# Working through a minibinder for a Bacillota oxidoreductase

We start with a helical minibinder of 90 residues. Its second helix lies across the strands and a helix of its target, an NAD(P)-dependent oxidoreductase from Bacillota, and its third helix adds contacts alongside.

Here is the target sequence, which may be one domain of the enzyme: MMKIGFIGVGVMGKGMVKNLCKANYDVSIYTRTKDKVLDILDQVTWCDSIKECVKDKDIIMTMVGFPKDVEEVYFESDGIIENVNPNSILIDFTTSTPCLSQKIYKICKDKQIFSLDAPVSGEILVH

Here is the starting design: MIDLKELRKNFKEIKKLFKKDEKKLEKEALAIVMMLENPDSDDEVDLFGTLLKILREDDDEKFEEALKDENFQKFFAKHAKKLIKFLEKQ

The binder's Ala29, Leu30 and Val33 rest on a hydrophobic surface that includes the target's Ile89, Ile91, Phe93 and Leu116. Binder Leu36 sits among target Met16, Leu20 and Met61, while the third helix meets target Asn19, Lys22 and Tyr25.

Every structure and binding effect here is a computational prediction, with no experimental measurement behind it. We build each candidate on the running best and compare the two.

## Leucine 25 to lysine, histidine 79 to asparagine

The binder's Leu25 touches the target's Met2, Asp58, Ile59 and Ile89, while binder His79 has no lasting contact. With both replaced, the candidate ranks better and becomes the running best.

Lys25 gives up target Ile59 but forms a salt bridge with Asp58 and a hydrogen bond to the backbone of Asn87. Lysine probably suits this spot because its stem can cover hydrophobic residues while its tip reaches polar partners. Binder Asn79 stays off the interface, though we cannot separate the two effects.

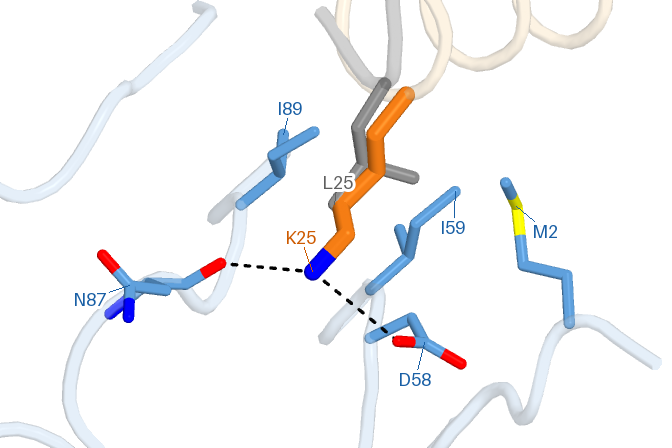
Leucine 25 to lysine near target Met2, Asp58, Ile59, Asn87 and Ile89, with the old side chain gray, the new one orange and target residues blue. Only one of the repeated predictions is pictured each time, with dashes for its possible hydrogen bonds; the text follows the consensus of the predictions, so the two can differ.

## Glutamate 28 to leucine

Binder Glu28 lies against target Met2 and hydrogen-bonds to target Tyr25. Leucine here is expected to reduce affinity, so we keep the glutamate.

Leu28 still meets Met2 but cannot make that hydrogen bond, and binder Arg56 loses its own bond to the tyrosine. Leaving the hydroxyl without these partners is the likely cost.

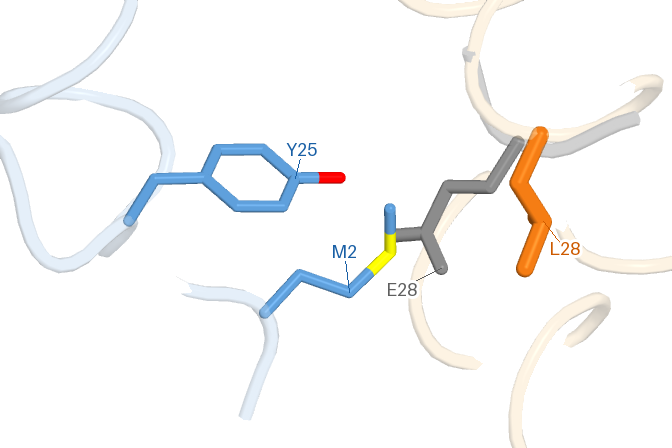
Glutamate 28 to leucine, with target Met2 and Tyr25.

## Lysine 25 to alanine, leucine 52 to arginine

Binder Lys25 holds the salt bridge to target Asp58, and binder Leu52 leans on target Tyr25. This candidate ranks far worse, and we discard it.

No reliable binding arrangement emerges, so we have no new contacts to read. Alanine cannot form a salt bridge, and arginine brings charge to a hydrophobic contact; either could be responsible.

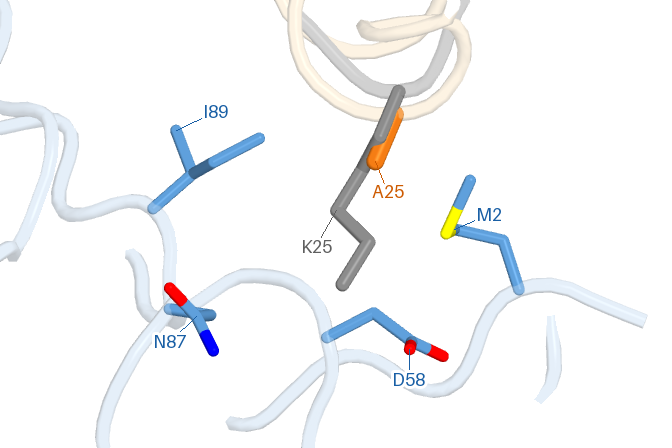
Lysine 25 to alanine, with target Met2, Asp58, Asn87 and Ile89.

## Glutamate 26 to isoleucine

In the running best, binder Glu26 touches target Phe114. With isoleucine, the modelled interface deteriorates, and the running best stands.

Ile26 reaches both Ile89 and Phe114 of the target, which looks like a reasonable hydrophobic match. Elsewhere, binder Asp46 loses contact with target Lys22. The local contacts do not explain the result.

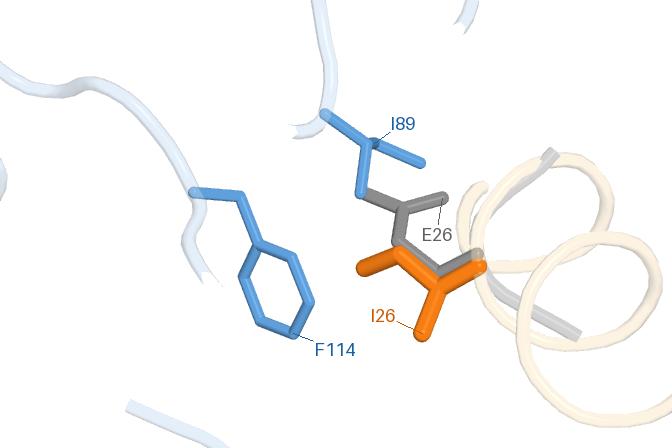
Glutamate 26 to isoleucine, with target Ile89 and Phe114.

## Aspartate 46 to lysine

Now we reverse a charge on the third helix, where binder Asp46 sits against target Lys22. The replacement is expected to enhance affinity greatly, and we carry it forward.

Lys46 still touches Lys22, and binder Val33 picks up target Ala118. Like charges normally repel, so these contacts hardly account for such a gain. An indirect effect on how the helices settle is possible.

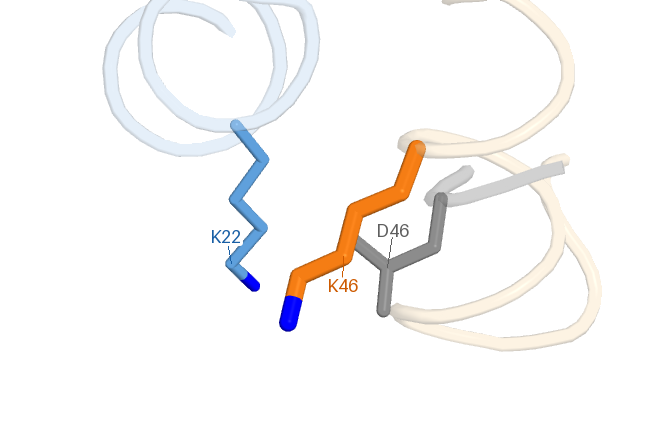
Aspartate 46 to lysine, with target Lys22.

## Glutamate 37 to glutamine

Binder Glu37, in the loop after the second helix, contacts target Gly122. Removing its charge leaves the ranking about the same, and we retain the glutamate.

Gln37 only grazes target Pro119 and Ile124. The negative charge seems to contribute little here.

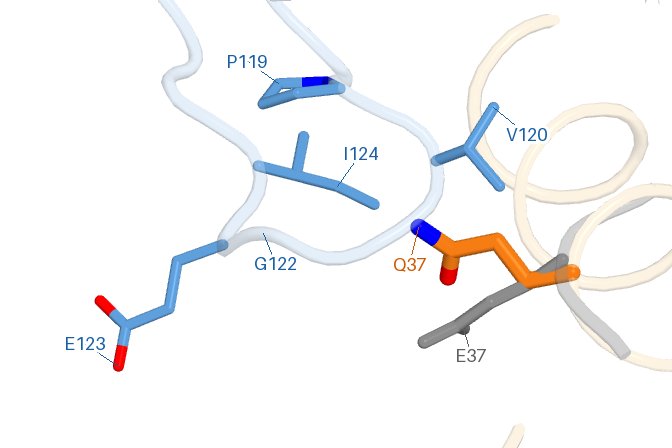
Glutamate 37 to glutamine, with target Pro119, Val120, Gly122, Glu123 and Ile124.

## Leucine 30 to methionine, glutamate 37 to tyrosine

Binder Leu30 rests on target Leu116, and binder Glu37 on target Gly122. After these replacements the modelled interface is about as good as before, so neither is adopted.

Tyr37 reaches target Phe93 and Ala118 and hydrogen-bonds to the backbone of Ala118 and Pro119. Meanwhile, Met30 only brushes Leu116, and binder Val33 loses target Ile124. Gains and losses may cancel.

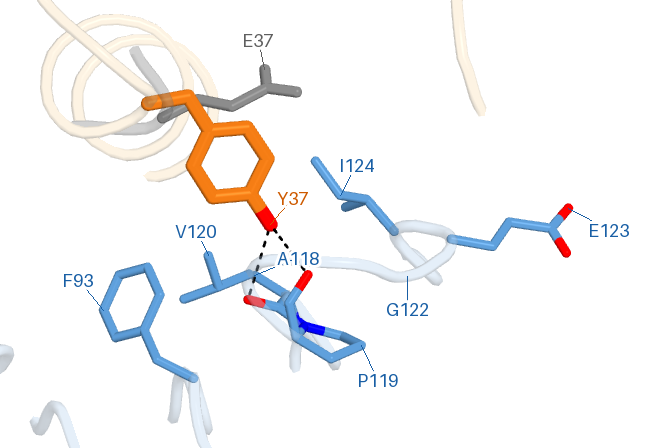
Glutamate 37 to tyrosine, with target Phe93, Ala118, Pro119, Val120, Gly122, Glu123 and Ile124.

## Glutamate 28 to aspartate, alanine 29 to valine

Binder Glu28 touches target Met2 and bonds to target Tyr25; next door, binder Ala29 faces target Ile89. The pair is expected to reduce affinity sharply, and we drop it.

The prediction fails to settle on a trustworthy complex. Aspartate may be too short for the tyrosine, valine may crowd a tight space, and both are poorer helix formers than the residues they replace.

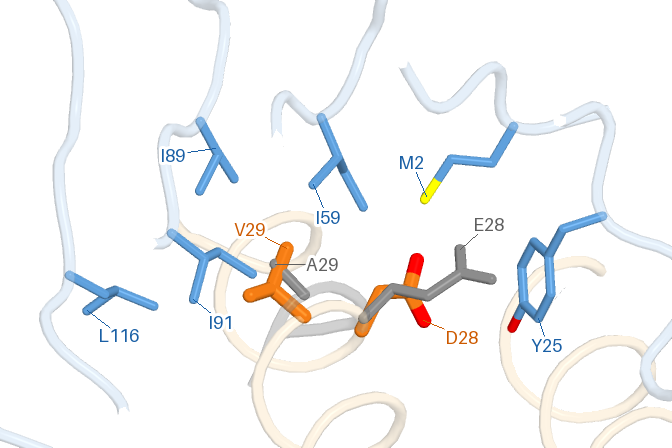
Glutamate 28 to aspartate and alanine 29 to valine, with target Met2, Tyr25, Ile59, Ile89, Ile91 and Leu116.

## Leucine 36 to tyrosine, aspartate 42 to glutamine

Binder Leu36 nestles among target Met16, Leu20 and Met61, and binder Asp42 forms a salt bridge with target Lys22. Here the modelled interface deteriorates severely, so both original residues stay.

The binder shifts. Tyr36 hydrogen-bonds to the backbone of target Met16 and touches Asn19 and Phe93, but leaves Leu20 and Met61. Gln42 loses the salt bridge. Binder Ile32 and Arg56 gain contacts, while Val33 and Met35 lose some. An oversized ring and a missing charge are both plausible causes.

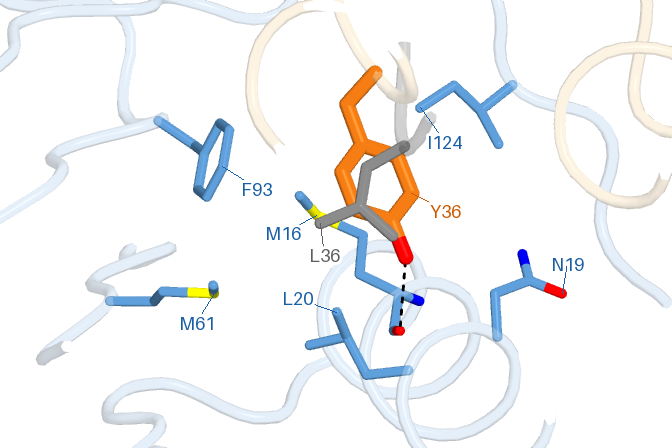
Leucine 36 to tyrosine, with target Met16, Asn19, Leu20, Met61, Phe93 and Ile124.

## Methionine 35 to leucine, glutamate 37 to aspartate

We shorten binder Met35, which touches target Ala23, and binder Glu37, which touches target Gly122. Predicted affinity hardly moves, and the running best stays.

Leu35 just skims Ala23, and Asp37 has no persistent partner. Neither original contact appears essential.

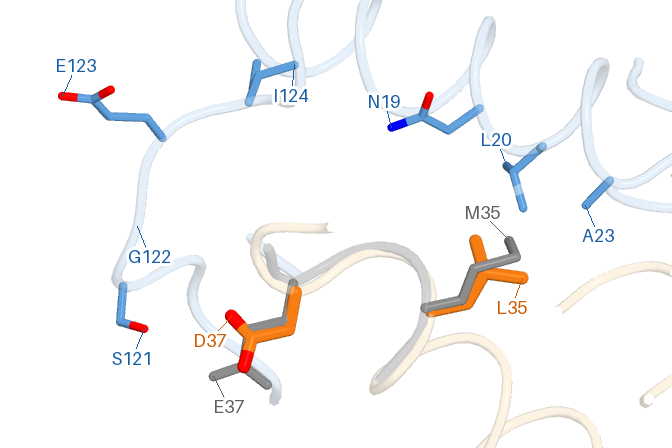
Methionine 35 to leucine and glutamate 37 to aspartate, with target Asn19, Leu20, Ala23, Ser121, Gly122, Glu123 and Ile124.

## Leucine 83 to isoleucine

Binder Leu83, in the fifth helix, makes no regular contact with the target. The candidate ranks about level with the running best, which we keep.

Ile83 also stays clear of the target, so this conservative swap probably leaves the interface undisturbed.

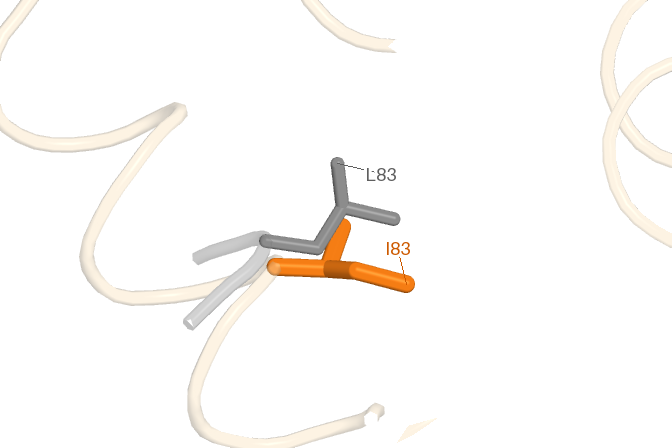
Leucine 83 to isoleucine, with no target residue near enough to draw.

## Glutamate 22 to glycine, glutamate 26 to isoleucine

Binder Glu22 lies in a loop without a stable target contact, and binder Glu26 now touches target Ile89 and Phe114. The modelled interface improves, giving us a new running best.

Gly22 stays off the target, and Ile26 keeps both neighbours. Remember that Ile26 alone ranked worse, before the binder had Lys46. Glycine may let the loop adjust to the isoleucine, or the changed background may matter; the contacts cannot tell us.

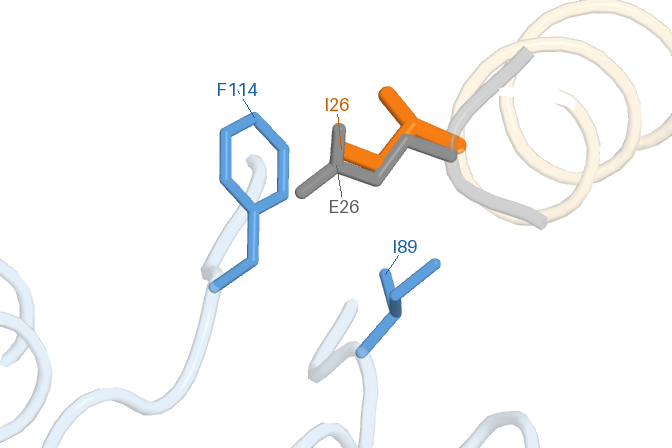
Glutamate 26 to isoleucine, with target Ile89 and Phe114.

## Leucine 36 to isoleucine, asparagine 38 to phenylalanine

Binder Leu36 occupies the patch formed by target Met16, Leu20 and Met61, whereas binder Asn38 has no consistent partner. This combination ranks much worse and is set aside.

Ile36 keeps those contacts and adds target Phe93, Phe38 meets target Gly122, and binder Val45 loses target Lys22. That does little to explain so large a drop. Altered branching or a bulky ring in the loop might strain the fit.

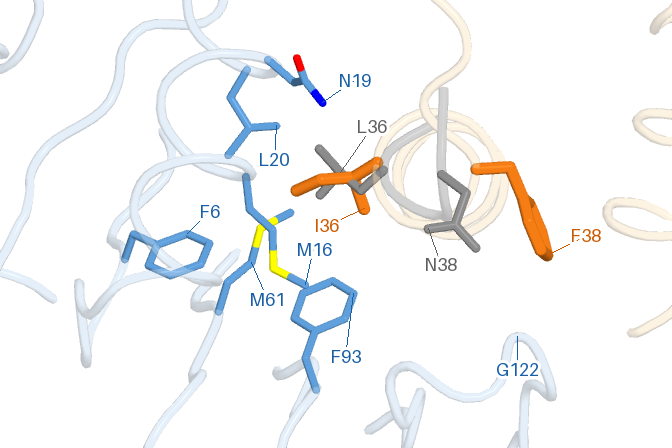
Leucine 36 to isoleucine and asparagine 38 to phenylalanine, with target Phe6, Met16, Asn19, Leu20, Met61, Phe93 and Gly122.

## Aspartate 42 to methionine

Binder Asp42 pairs its charge with target Lys22. Methionine is expected to reduce affinity, so the aspartate remains.

Met42 still lies against the lysine but makes no salt bridge. With only this residue changed, we have good reason to suspect that the charge matters.

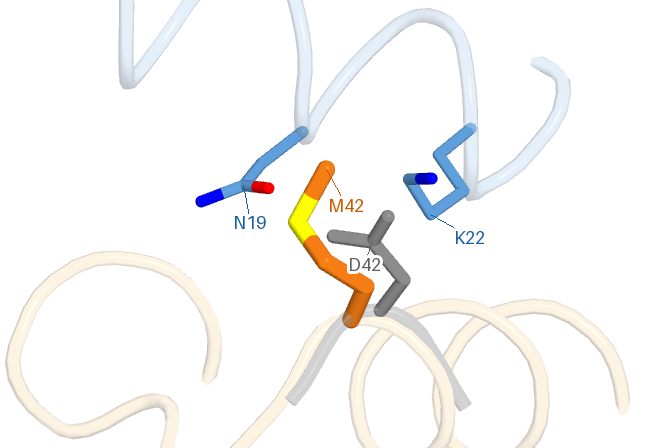
Aspartate 42 to methionine, with target Asn19 and Lys22.

## Glutamate 28 to aspartate, leucine 52 to isoleucine

Binder Glu28 and Leu52 both contact target Tyr25, the glutamate through a hydrogen bond. The modelled interface deteriorates greatly, and we keep neither replacement.

Asp28 touches only target Met2, and Ile52 scarcely reaches the tyrosine. Binder Leu30 and Gln90 also lose target Leu116 and Phe114, respectively. Loosening the hold on Tyr25 from both positions probably unsettles the wider interface.

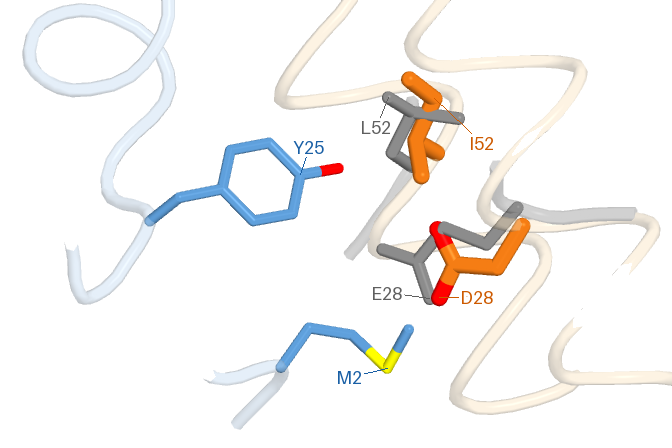
Glutamate 28 to aspartate and leucine 52 to isoleucine, with target Met2 and Tyr25.

## Lysine 25 to glutamine, lysine 46 to glycine

Binder Lys25 engages target Met2, Asp58, Asn87 and Ile89, while binder Lys46 now only brushes target Lys22. The candidate ranks worse, so both lysines stay.

Gln25 keeps Met2 and hydrogen-bonds to Asp58, but loses the salt bridge and the contacts with Asn87 and Ile89. Gly46 remains marginal at the interface and may weaken its helix. Either change could contribute.

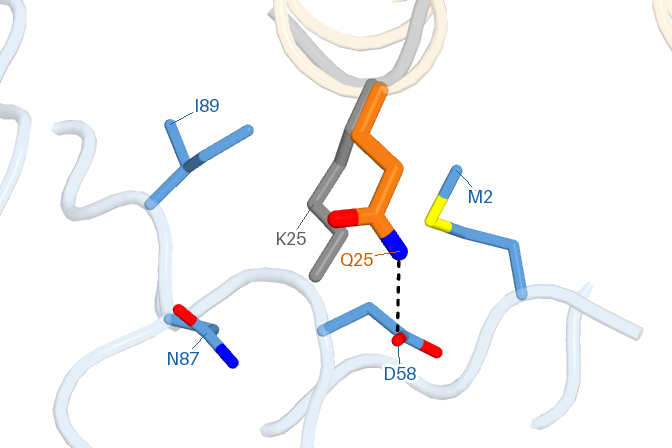
Lysine 25 to glutamine, with target Met2, Asp58, Asn87 and Ile89.

## Glycine 49 to lysine

Binder Gly49, on the third helix, lightly touches target Ala23. Lysine here is expected to reduce affinity substantially, and we leave it behind.

The binder repositions, with Lys49 grazing target Lys22. Binder Ala29 gains target Ile59, but binder Leu52 loses target Tyr25. There is probably too little room here for a long, charged side chain.

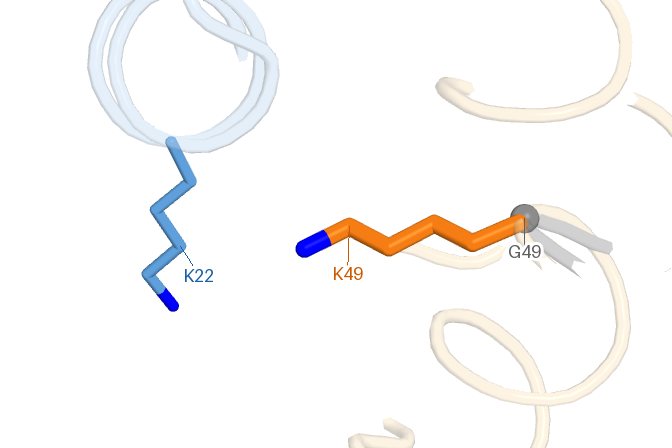
Glycine 49 to lysine, with target Lys22 and the old binder laid onto the new pose.

## The design we arrive at

The overall best carries glutamate 22 to glycine, leucine 25 to lysine, glutamate 26 to isoleucine, aspartate 46 to lysine and histidine 79 to asparagine. It ranks far better than the start, and its interface is predicted with confidence.

Here is its sequence: MIDLKELRKNFKEIKKLFKKDGKKKIKEALAIVMMLENPDSDDEVKLFGTLLKILREDDDEKFEEALKDENFQKFFAKNAKKLIKFLEKQ

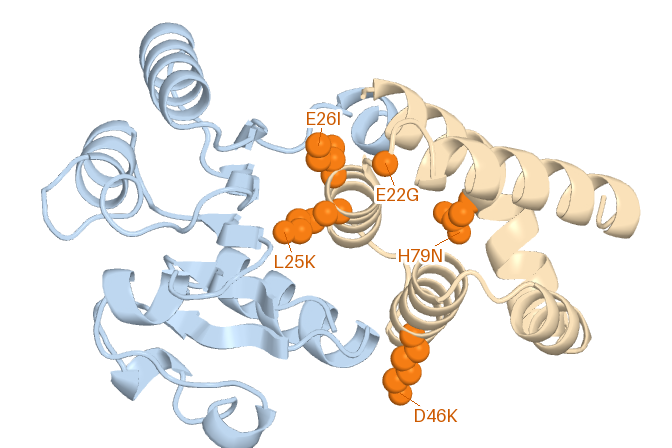
The whole final complex, with the target pale blue, the binder pale orange and side chains that differ from the start as orange spheres.

## What this target wants

The predictions favor a hydrophobic helix face bordered by well-placed polar groups. The binder's Ile26, Ala29, Leu30 and Val33 cover the target's strands around Ile89, Ile91, Phe114 and Leu116, and binder Leu36 fits against target Met16, Leu20 and Met61.

At the borders, they favor a long positive side chain at binder position 25 for target Asp58, and an acid at position 42 for target Lys22. Target Tyr25 appears best served by a hydrogen bond from binder Glu28 and hydrophobic contact from binder Ile32 and Leu52. Lysine at binder position 46 is strongly favored over aspartate, for unclear reasons, while Ile26 is supported only alongside Gly22 and Lys46. Binder position 37 seems tolerant.

The predictions argue against removing those polar partners or putting a long, charged side chain at binder position 49. They also suggest caution about enlarging Ala29 or reshaping Leu36 and Leu52, although those changes come only in pairs. Extra contacts alone do not guarantee a better-ranked design.